Designing a minibinder for a DUF2452 domain protein

We begin with a minibinder of 82 residues that lays its second and third helices against our target, a DUF2452 domain-containing protein from Bacteroidota.

The target sequence is: MEEQTNMQLEQIRKQIELLALQAHEIQKRKDLSLTIYSAKLSFKPNIGQTYYLYQKQDDTHLLSLVSPKEWGPSGPFKKFVAAVQLLADHTWKEL

The starting design is: SLAGLSKEQAEKVLEALVKYMEENPNSPTVIPFRKIFDNMVDVLKKEGDPSDEDLHIAILDLIIEAAREPELKKVIDEVLNQ

A model of the two together, with the target as the first chain:
């Protein structure tokens, strides 16, 4: 009885951990989409296309057609944030 | 590296790329690159005057994109090598 109850509690704990991870991923995707909507875009993005999100030195964000490898160390950015893809529902996915 | 081009160098390279596109409108390489260029010009016009930094980054973005194609890379190299 006590061992069976401990197994049920362990299964419930693992389910809670899974739900917490799923909630974290949803929040992360939402935060990414908000960041991109505030970013500088010099082009109209295409659905399914990969773009690269950078943080500029002034902490604002910019979407680029060019990967961090192609920019290299001479790129004018504070840091590379993520490779991102525009989805059909007009939200953004981190790749 | 192309990312290290000065503002003046980047503008000279872009001018040469635009001239090349005008002279070679039916090139299979030029056609899709012209669409990328026109898209960027349209957005920059609608958003008003970009900052000097944002314009410079956009021009570098275009140049590095163009350099993926050997035909356009030759145009870039000719300008930079004089």
């Amino acid at each position: 009885m006590e061992e069976q109850t401990n197994m049920q509690l362990e299964q419930i704990r693992k389910q809670i951990e899974l739900l917490a991870l799923q909630a974290h991923e949803i929040q992360k995707r939402k935060d990414l989409s908000l960041t991109i909507y505030s970013a500088k875009l010099s082009f109209k993005p295409n659905i399914g296309q990969t773009y690269y999100l950078y943080q500029k030195q002034d902490d604002t964000h910019l979407l680029s057609l060019v990967s961090p490898k192609e920019w290299g160390p001479s790129g004018p950015f504070k840091k590379f944030v993520a490779a991102v893809q525009l989805l059909a529902d007009h939200t953004w996915k981190e790749l | 590296s192309l990312a290290g081009l000065s503002k003046e160098q980047a503008e000279k390279v872009l001018e040469a790329l635009v001239k090349y596109m005008e002279e070679n409108p039916n090139s299979p390489t030029v056609i899709p690159f012209r669409k990328i260029f026109d898209n960027m010009v349209d957005v920059l016009k609608k958003e008003g005057d970009p900052s000097d930094e944002d314009l410079h980054i956009a021009i570098l973005d275009l140049i590095i994109e163009a350099a993926r194609e050997p035909e356009l890379k030759k145009v870039i190299d000719e300008v930079l090598n004089q």

Binder helix 2 follows the target loop from K40 to K44. Helix 3 covers a largely hydrophobic patch around target L62, L65, V66 and W71, with salt bridges to target K56 and E70 on either side. The binder's N-terminus rests by target W71 and S74.

The structures and the effects of all mutations are inferred from computation, and nothing here is measured. Each step mutates the best binder so far, which we call the parent sequence.

Step 1. The likely effect of M40F with V43L is that binding gets weaker. In the parent sequence, M40 touches target S42, and V43 lies along target S42, F43 and K44. The variant cannot be placed reliably. Bulkier side chains may crowd this loop, though we cannot say which mutation matters.

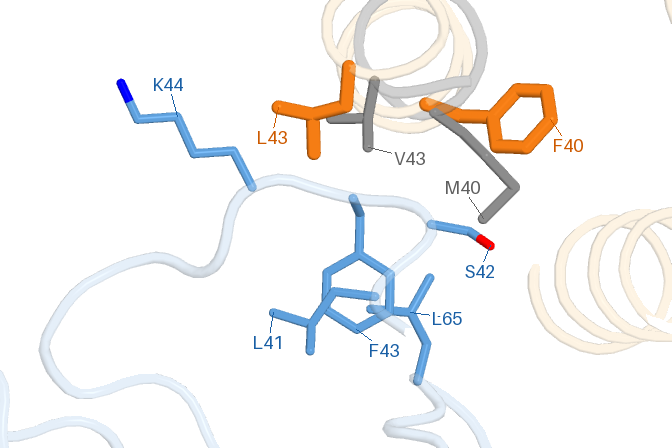
M40F and V43L are overlaid on the parent's pose near target S42, F43 and K44, with old side chains gray, new ones orange and target residues blue. Throughout, dashed lines are the polar contacts of just the one model drawn; the text follows the consensus of the predictions, so the two can differ.

Step 2. The modeled complex suggests that N39S with E47I loosens binding. Binder N39 normally hydrogen bonds to the backbone of target K44, while E47 pairs with target K40. No dependable pose emerges, but serine may be too short for the first job, and isoleucine has no charge for the second.

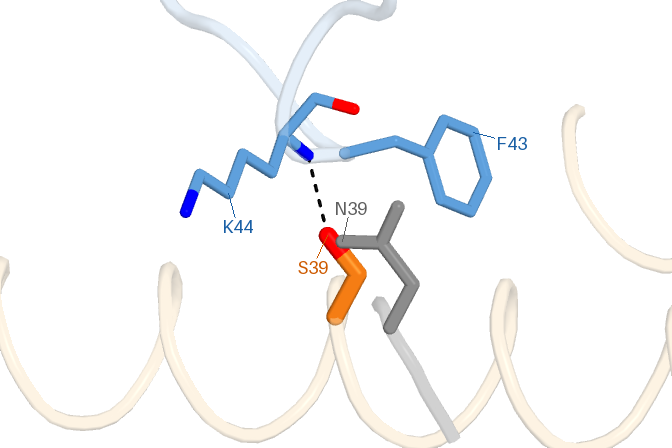
N39S is shown beside target F43 and K44.

Step 3. With D61S present, the binder's hold is predicted to loosen. The parent's aspartate hydrogen bonds to target S64 and to the backbone of target L65 and V66. A short, neutral serine probably cannot reproduce that network, although the variant's placement is too uncertain to tell.

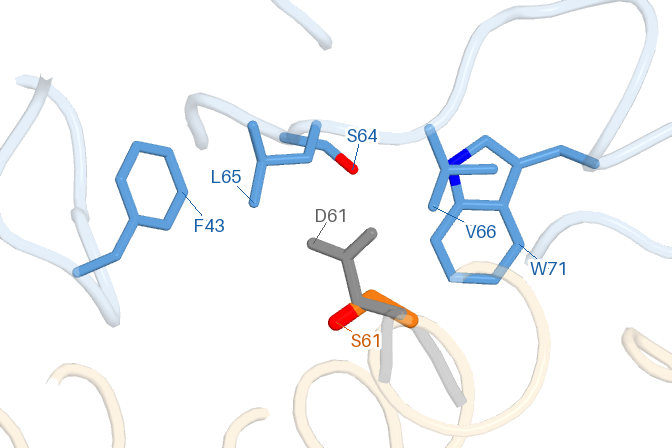
D61S is shown among target S64, L65, V66 and W71.

Step 4. The expected effect of P50D is stronger binding. The proline, in a binder loop, has no lasting contact with the target, whereas aspartate forms a salt bridge with target K40. That charge pairing plausibly explains the gain. Binder D61 also shifts its packing from target L65 to V66 and loses its hydrogen bond to the V66 backbone. We carry P50D forward.

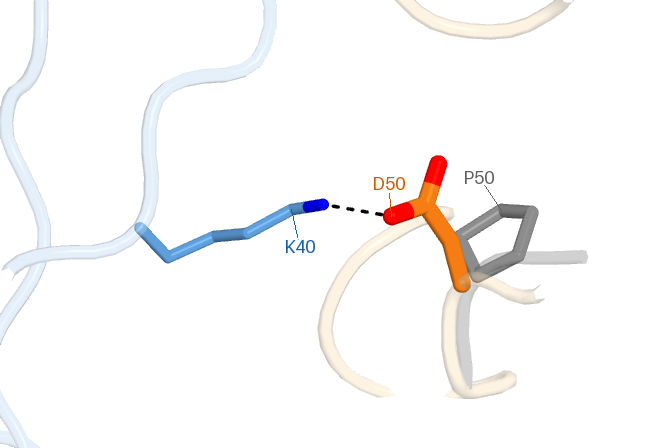
P50D is shown next to target K40.

Step 5. The modeled complex suggests that D54W with L60Y greatly loosens binding. In the parent sequence, D54 pairs with target K56 and L60 leans on target W71. The variant has no trustworthy pose. Losing the charge, or fitting two large rings onto this face of helix 3, could be responsible.

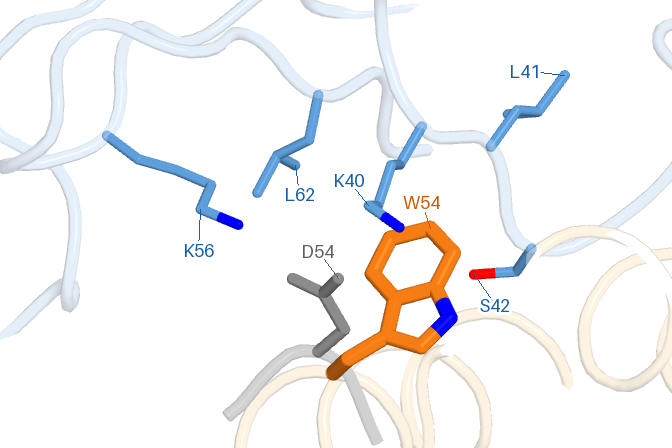
D54W is shown with target K40, K56 and L62.

Step 6. With P32E and D61S together, the binder's hold is predicted to tighten. Binder position 32 makes no persistent target contact before or after. S61 gives up the aspartate's hydrogen bonds and touches only target W71, so the contacts do not explain the gain. D61S fares badly in step 3, which suggests that its effect depends on context, here E32 and D50. Both mutations join the parent sequence.

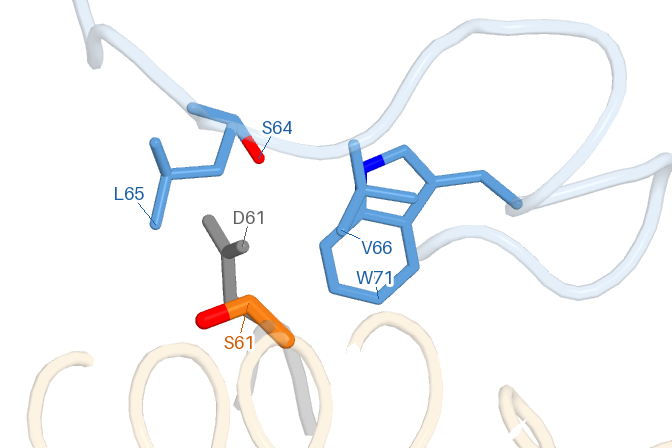
D61S is shown against target S64, L65, V66 and W71.

Step 7. The predicted effect of D50Y is weaker binding. Tyrosine rests against target K40 and hydrogen bonds to the backbone of target L41, but the salt bridge is gone. Binder D49 gains a backbone hydrogen bond to that lysine, while binder D54 stops packing against it. The new contacts apparently do not repay the lost charge.

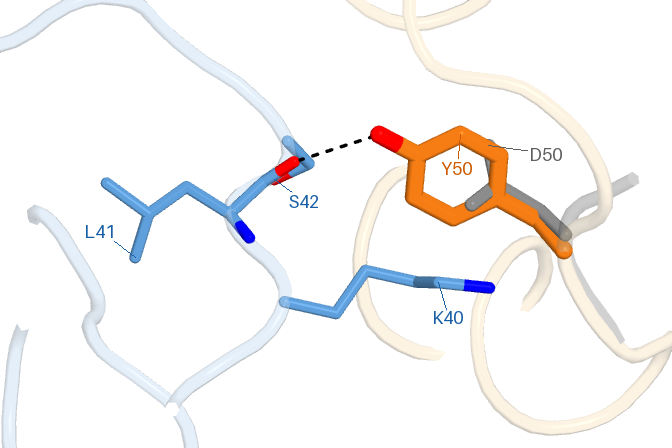
D50Y is shown near target K40, L41 and S42.

Step 8. In the modeled complex, D54L loosens binding. Leucine still touches target K40 but cannot form the salt bridge to target K56. Binder E53 picks up that partner, and binder L44 settles against target S42, yet these seem poor substitutes for an acid at position 54.

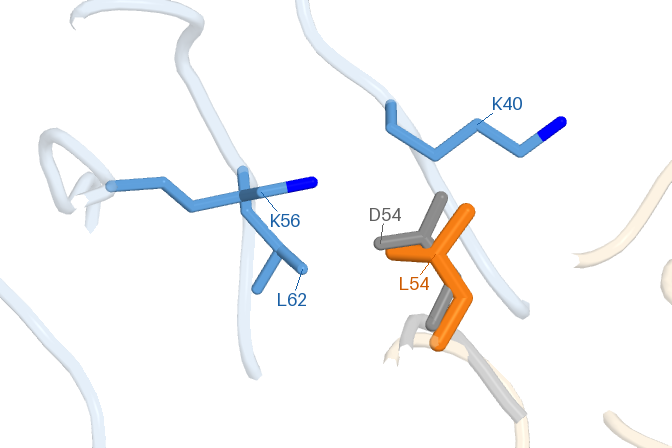
D54L is shown with target K40, K56 and L62.

Step 9. Given N39W and R68M, the binder's hold is expected to loosen sharply. The parent's N39 hydrogen bonds to the backbone of target K44, and its R68 engages both the backbone of target L65 and the charge of target E70. The variant's position is unresolved. Replacing these polar anchors with hydrophobic side chains is a plausible cause, but we cannot separate the two.

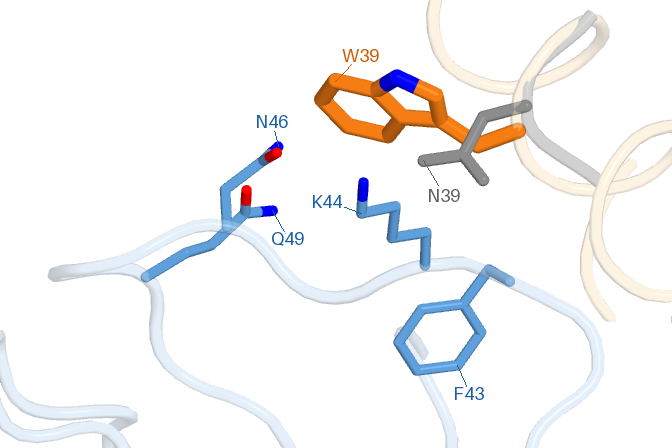
N39W is overlaid on the parent's pose near target F43, K44, N46 and Q49.

Step 10. The computed effect of E47I with E78K is that binding gets weaker. By now binder E47 only grazes target K40, and isoleucine merely brushes target K40 and L41. Binder position 78 has no stable contact either way. The contacts offer little explanation, though a less negative binder may suit the target's lysines less well.

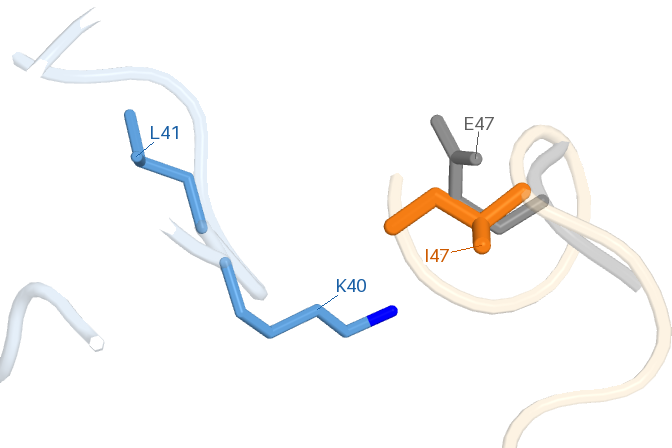
E47I is shown beside target K40 and L41.

Step 11. The modeled complex suggests that I57L with E65P loosens binding. Binder I57 nestles among target L62, W71, P76 and F77, and leucine reaches only W71 and P76. P65 gains contact with target V66, but proline lacks a backbone amide hydrogen and may distort helix 3. Binder S1 and S61 also lose hold of target S74 and W71, respectively. Either mutation could be to blame.

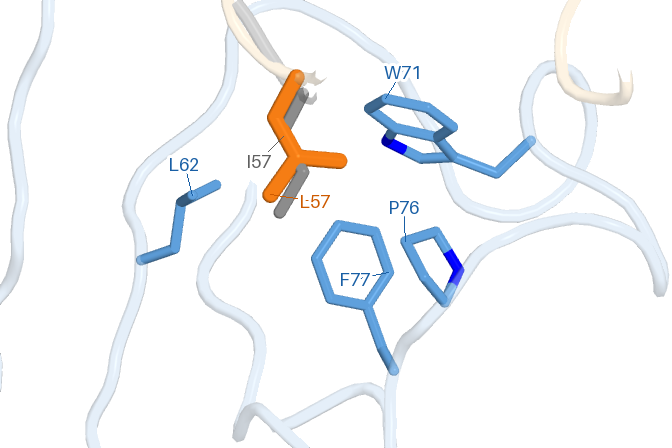
I57L is shown among target L62, W71, P76 and F77.

Step 12. With L44N present, the binder's hold is predicted to loosen. Both side chains only skim target S42, so the contacts do not tell us why. Asparagine is more polar and favors helices less than leucine, and it may unsettle helix 2.

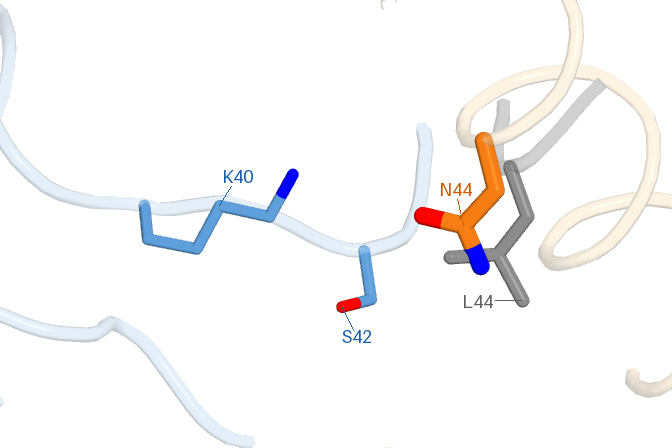
L44N is shown near target K40 and S42.

Step 13. The expected effect of A3L is much weaker binding. Leucine touches target W71 and S74 just as alanine does, but binder S1 loses its hydrogen bond to target S74. The added bulk may push the N-terminus out of position.

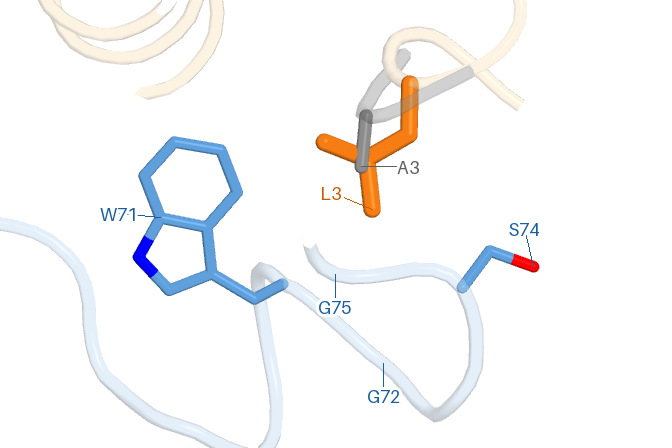
A3L is shown with target W71, G72, S74 and G75.

Step 14. In the modeled complex, V43A with D50P greatly loosens binding. The parent's V43 covers target S42, F43 and K44, and its D50 pairs with target K40. We have no reliable pose for the variant, but proline undoes the favorable change of step 4, and alanine's smaller surface may add to the loss.

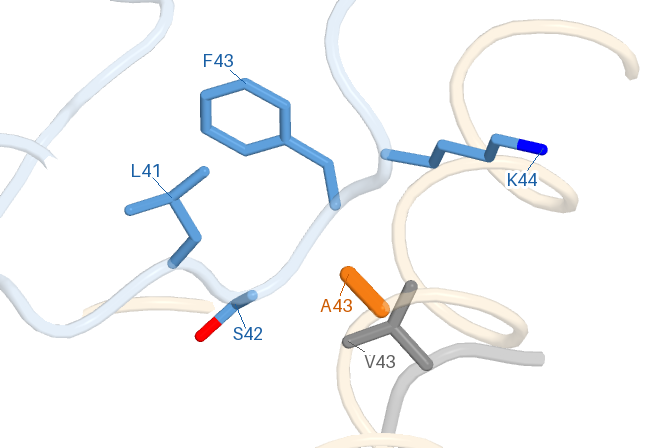
V43A is overlaid on the parent's pose beside target L41, S42, F43 and K44.

Step 15. Given A3Y, the binder's hold is expected to loosen. Tyrosine keeps the contacts with target W71 and S74 and extends to target G75 and P76. However, binder S1 again loses its hydrogen bond to target S74, and binder I57 parts from target L62. As with leucine, a large residue here seems to disturb existing contacts.

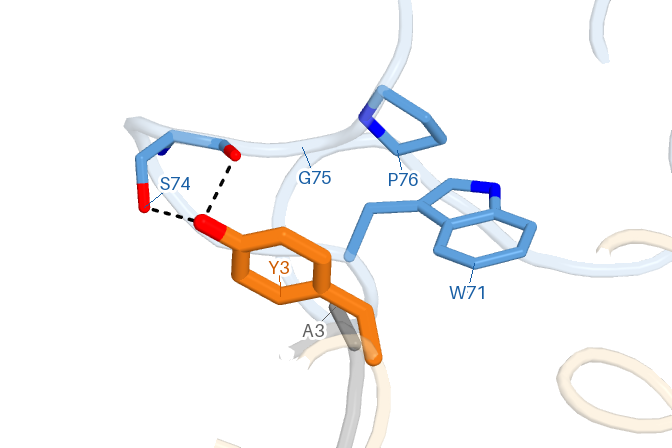
A3Y is shown with target W71, S74, G75 and P76.

Step 16. The predicted effect of D50A is far weaker binding. The salt bridge to target K40 disappears, and alanine makes no lasting contact in its place. With no other contact changing, this is our cleanest sign that the acid matters.

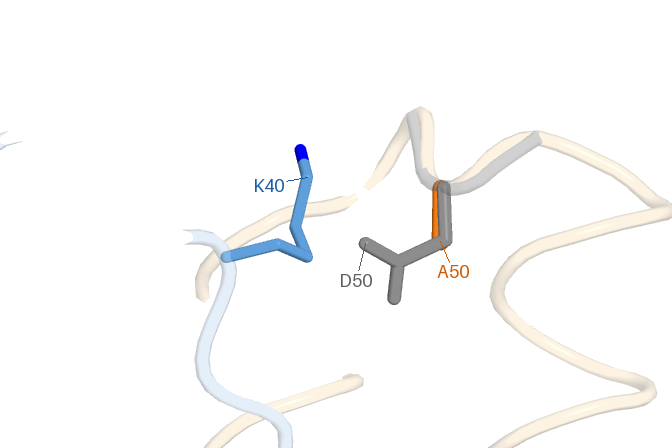
D50A is shown next to target K40.

Step 17. The modeled complex suggests that F33Y with E65I greatly tightens binding. Where the glutamate only grazes target L65, isoleucine packs against both target L65 and V66. Binder position 33 still has no regular target contact, and binder S61 leaves target W71. Covering hydrophobic side chains with a hydrophobic partner is an appealing explanation, but neither mutation is tested alone. We carry both forward.

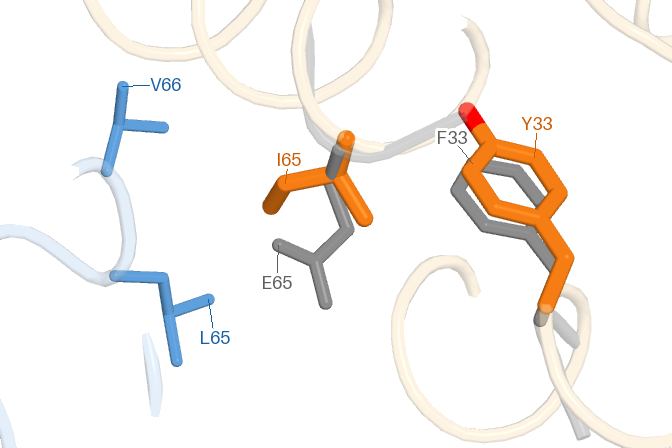
E65I and F33Y are shown with target L65 and V66.

Step 18. With E47D and D50E, the binder's hold is predicted to stay about the same. Binder E50 keeps the salt bridge to target K40 and adds a hydrogen bond to target S42. Binder position 47 goes from brushing that lysine to pairing with it. Perhaps a lysine that already has a partner gains little from another. The parent sequence is unchanged.

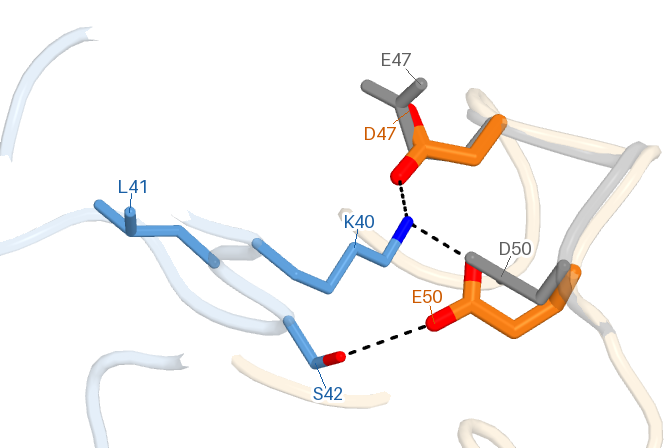
E47D and D50E are shown near target K40, L41 and S42.

Step 19. The expected effect of M40I with I64L is binding that is neither noticeably stronger nor weaker. Binder I40 keeps target L65 but loses target S42, while binder L64 keeps target V66 and W71 but loses target E70. The hydrophobic partners remain, which may be why the pair is tolerated. We keep the parent sequence.

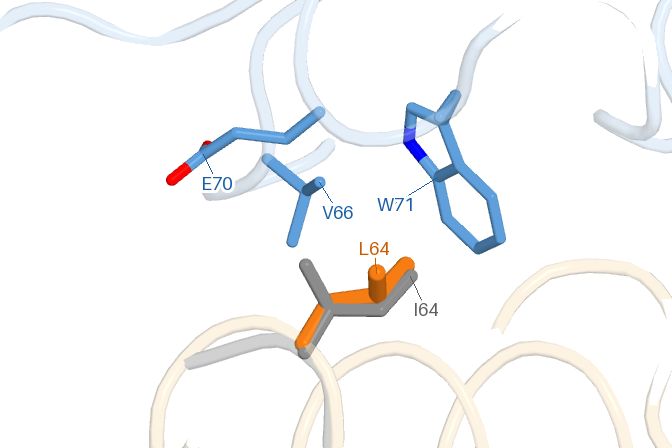
I64L is shown beside target V66, E70 and W71.

The best design therefore carries P32E, F33Y, P50D, D61S and E65I. Its interface is modeled with confidence, and it is predicted to bind far better than the starting design.

Its sequence is: SLAGLSKEQAEKVLEALVKYMEENPNSPTVIEYRKIFDNMVDVLKKEGDDSDEDLHIAILSLIIIAAREPELKKVIDEVLNQ

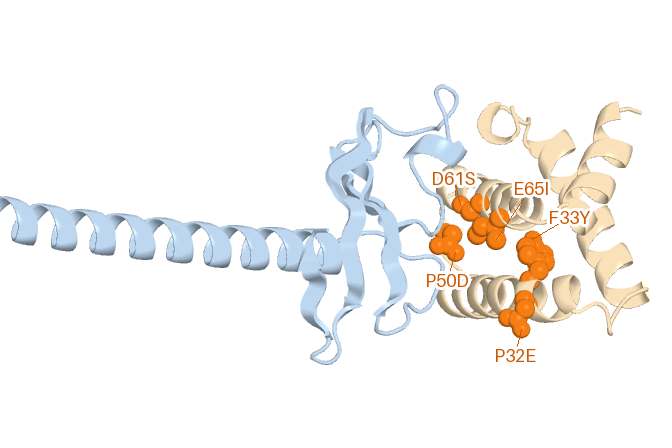
The whole final complex is shown with the target pale blue, the binder pale orange and the mutated side chains as orange spheres.

So what does this target want? The predictions favor a hydrophobic face on binder helix 3, with I57 among target L62, W71, P76 and F77, L60 on target W71, and an aliphatic residue at 64 over target V66 and W71. They also favor I65 against target L65 and V66, at least alongside binder Y33. Binder S61 is favored only in the company of E32 and D50.

Around that face, the predictions favor complementary charges: an acid at binder position 50 for target K40, and aspartate at 54 for target K56. With evidence only from paired mutations, they also favor keeping binder R68 for target E70, binder N39 for the backbone of target K44, and moderately sized hydrophobic residues at binder positions 40 and 43.

Finally, the predictions argue against bulk at binder position 3, neutral residues at 50 or 54, and asparagine at 44. More tentatively, they argue against proline in helix 3 and large aromatic rings at binder positions 39, 40 or 60.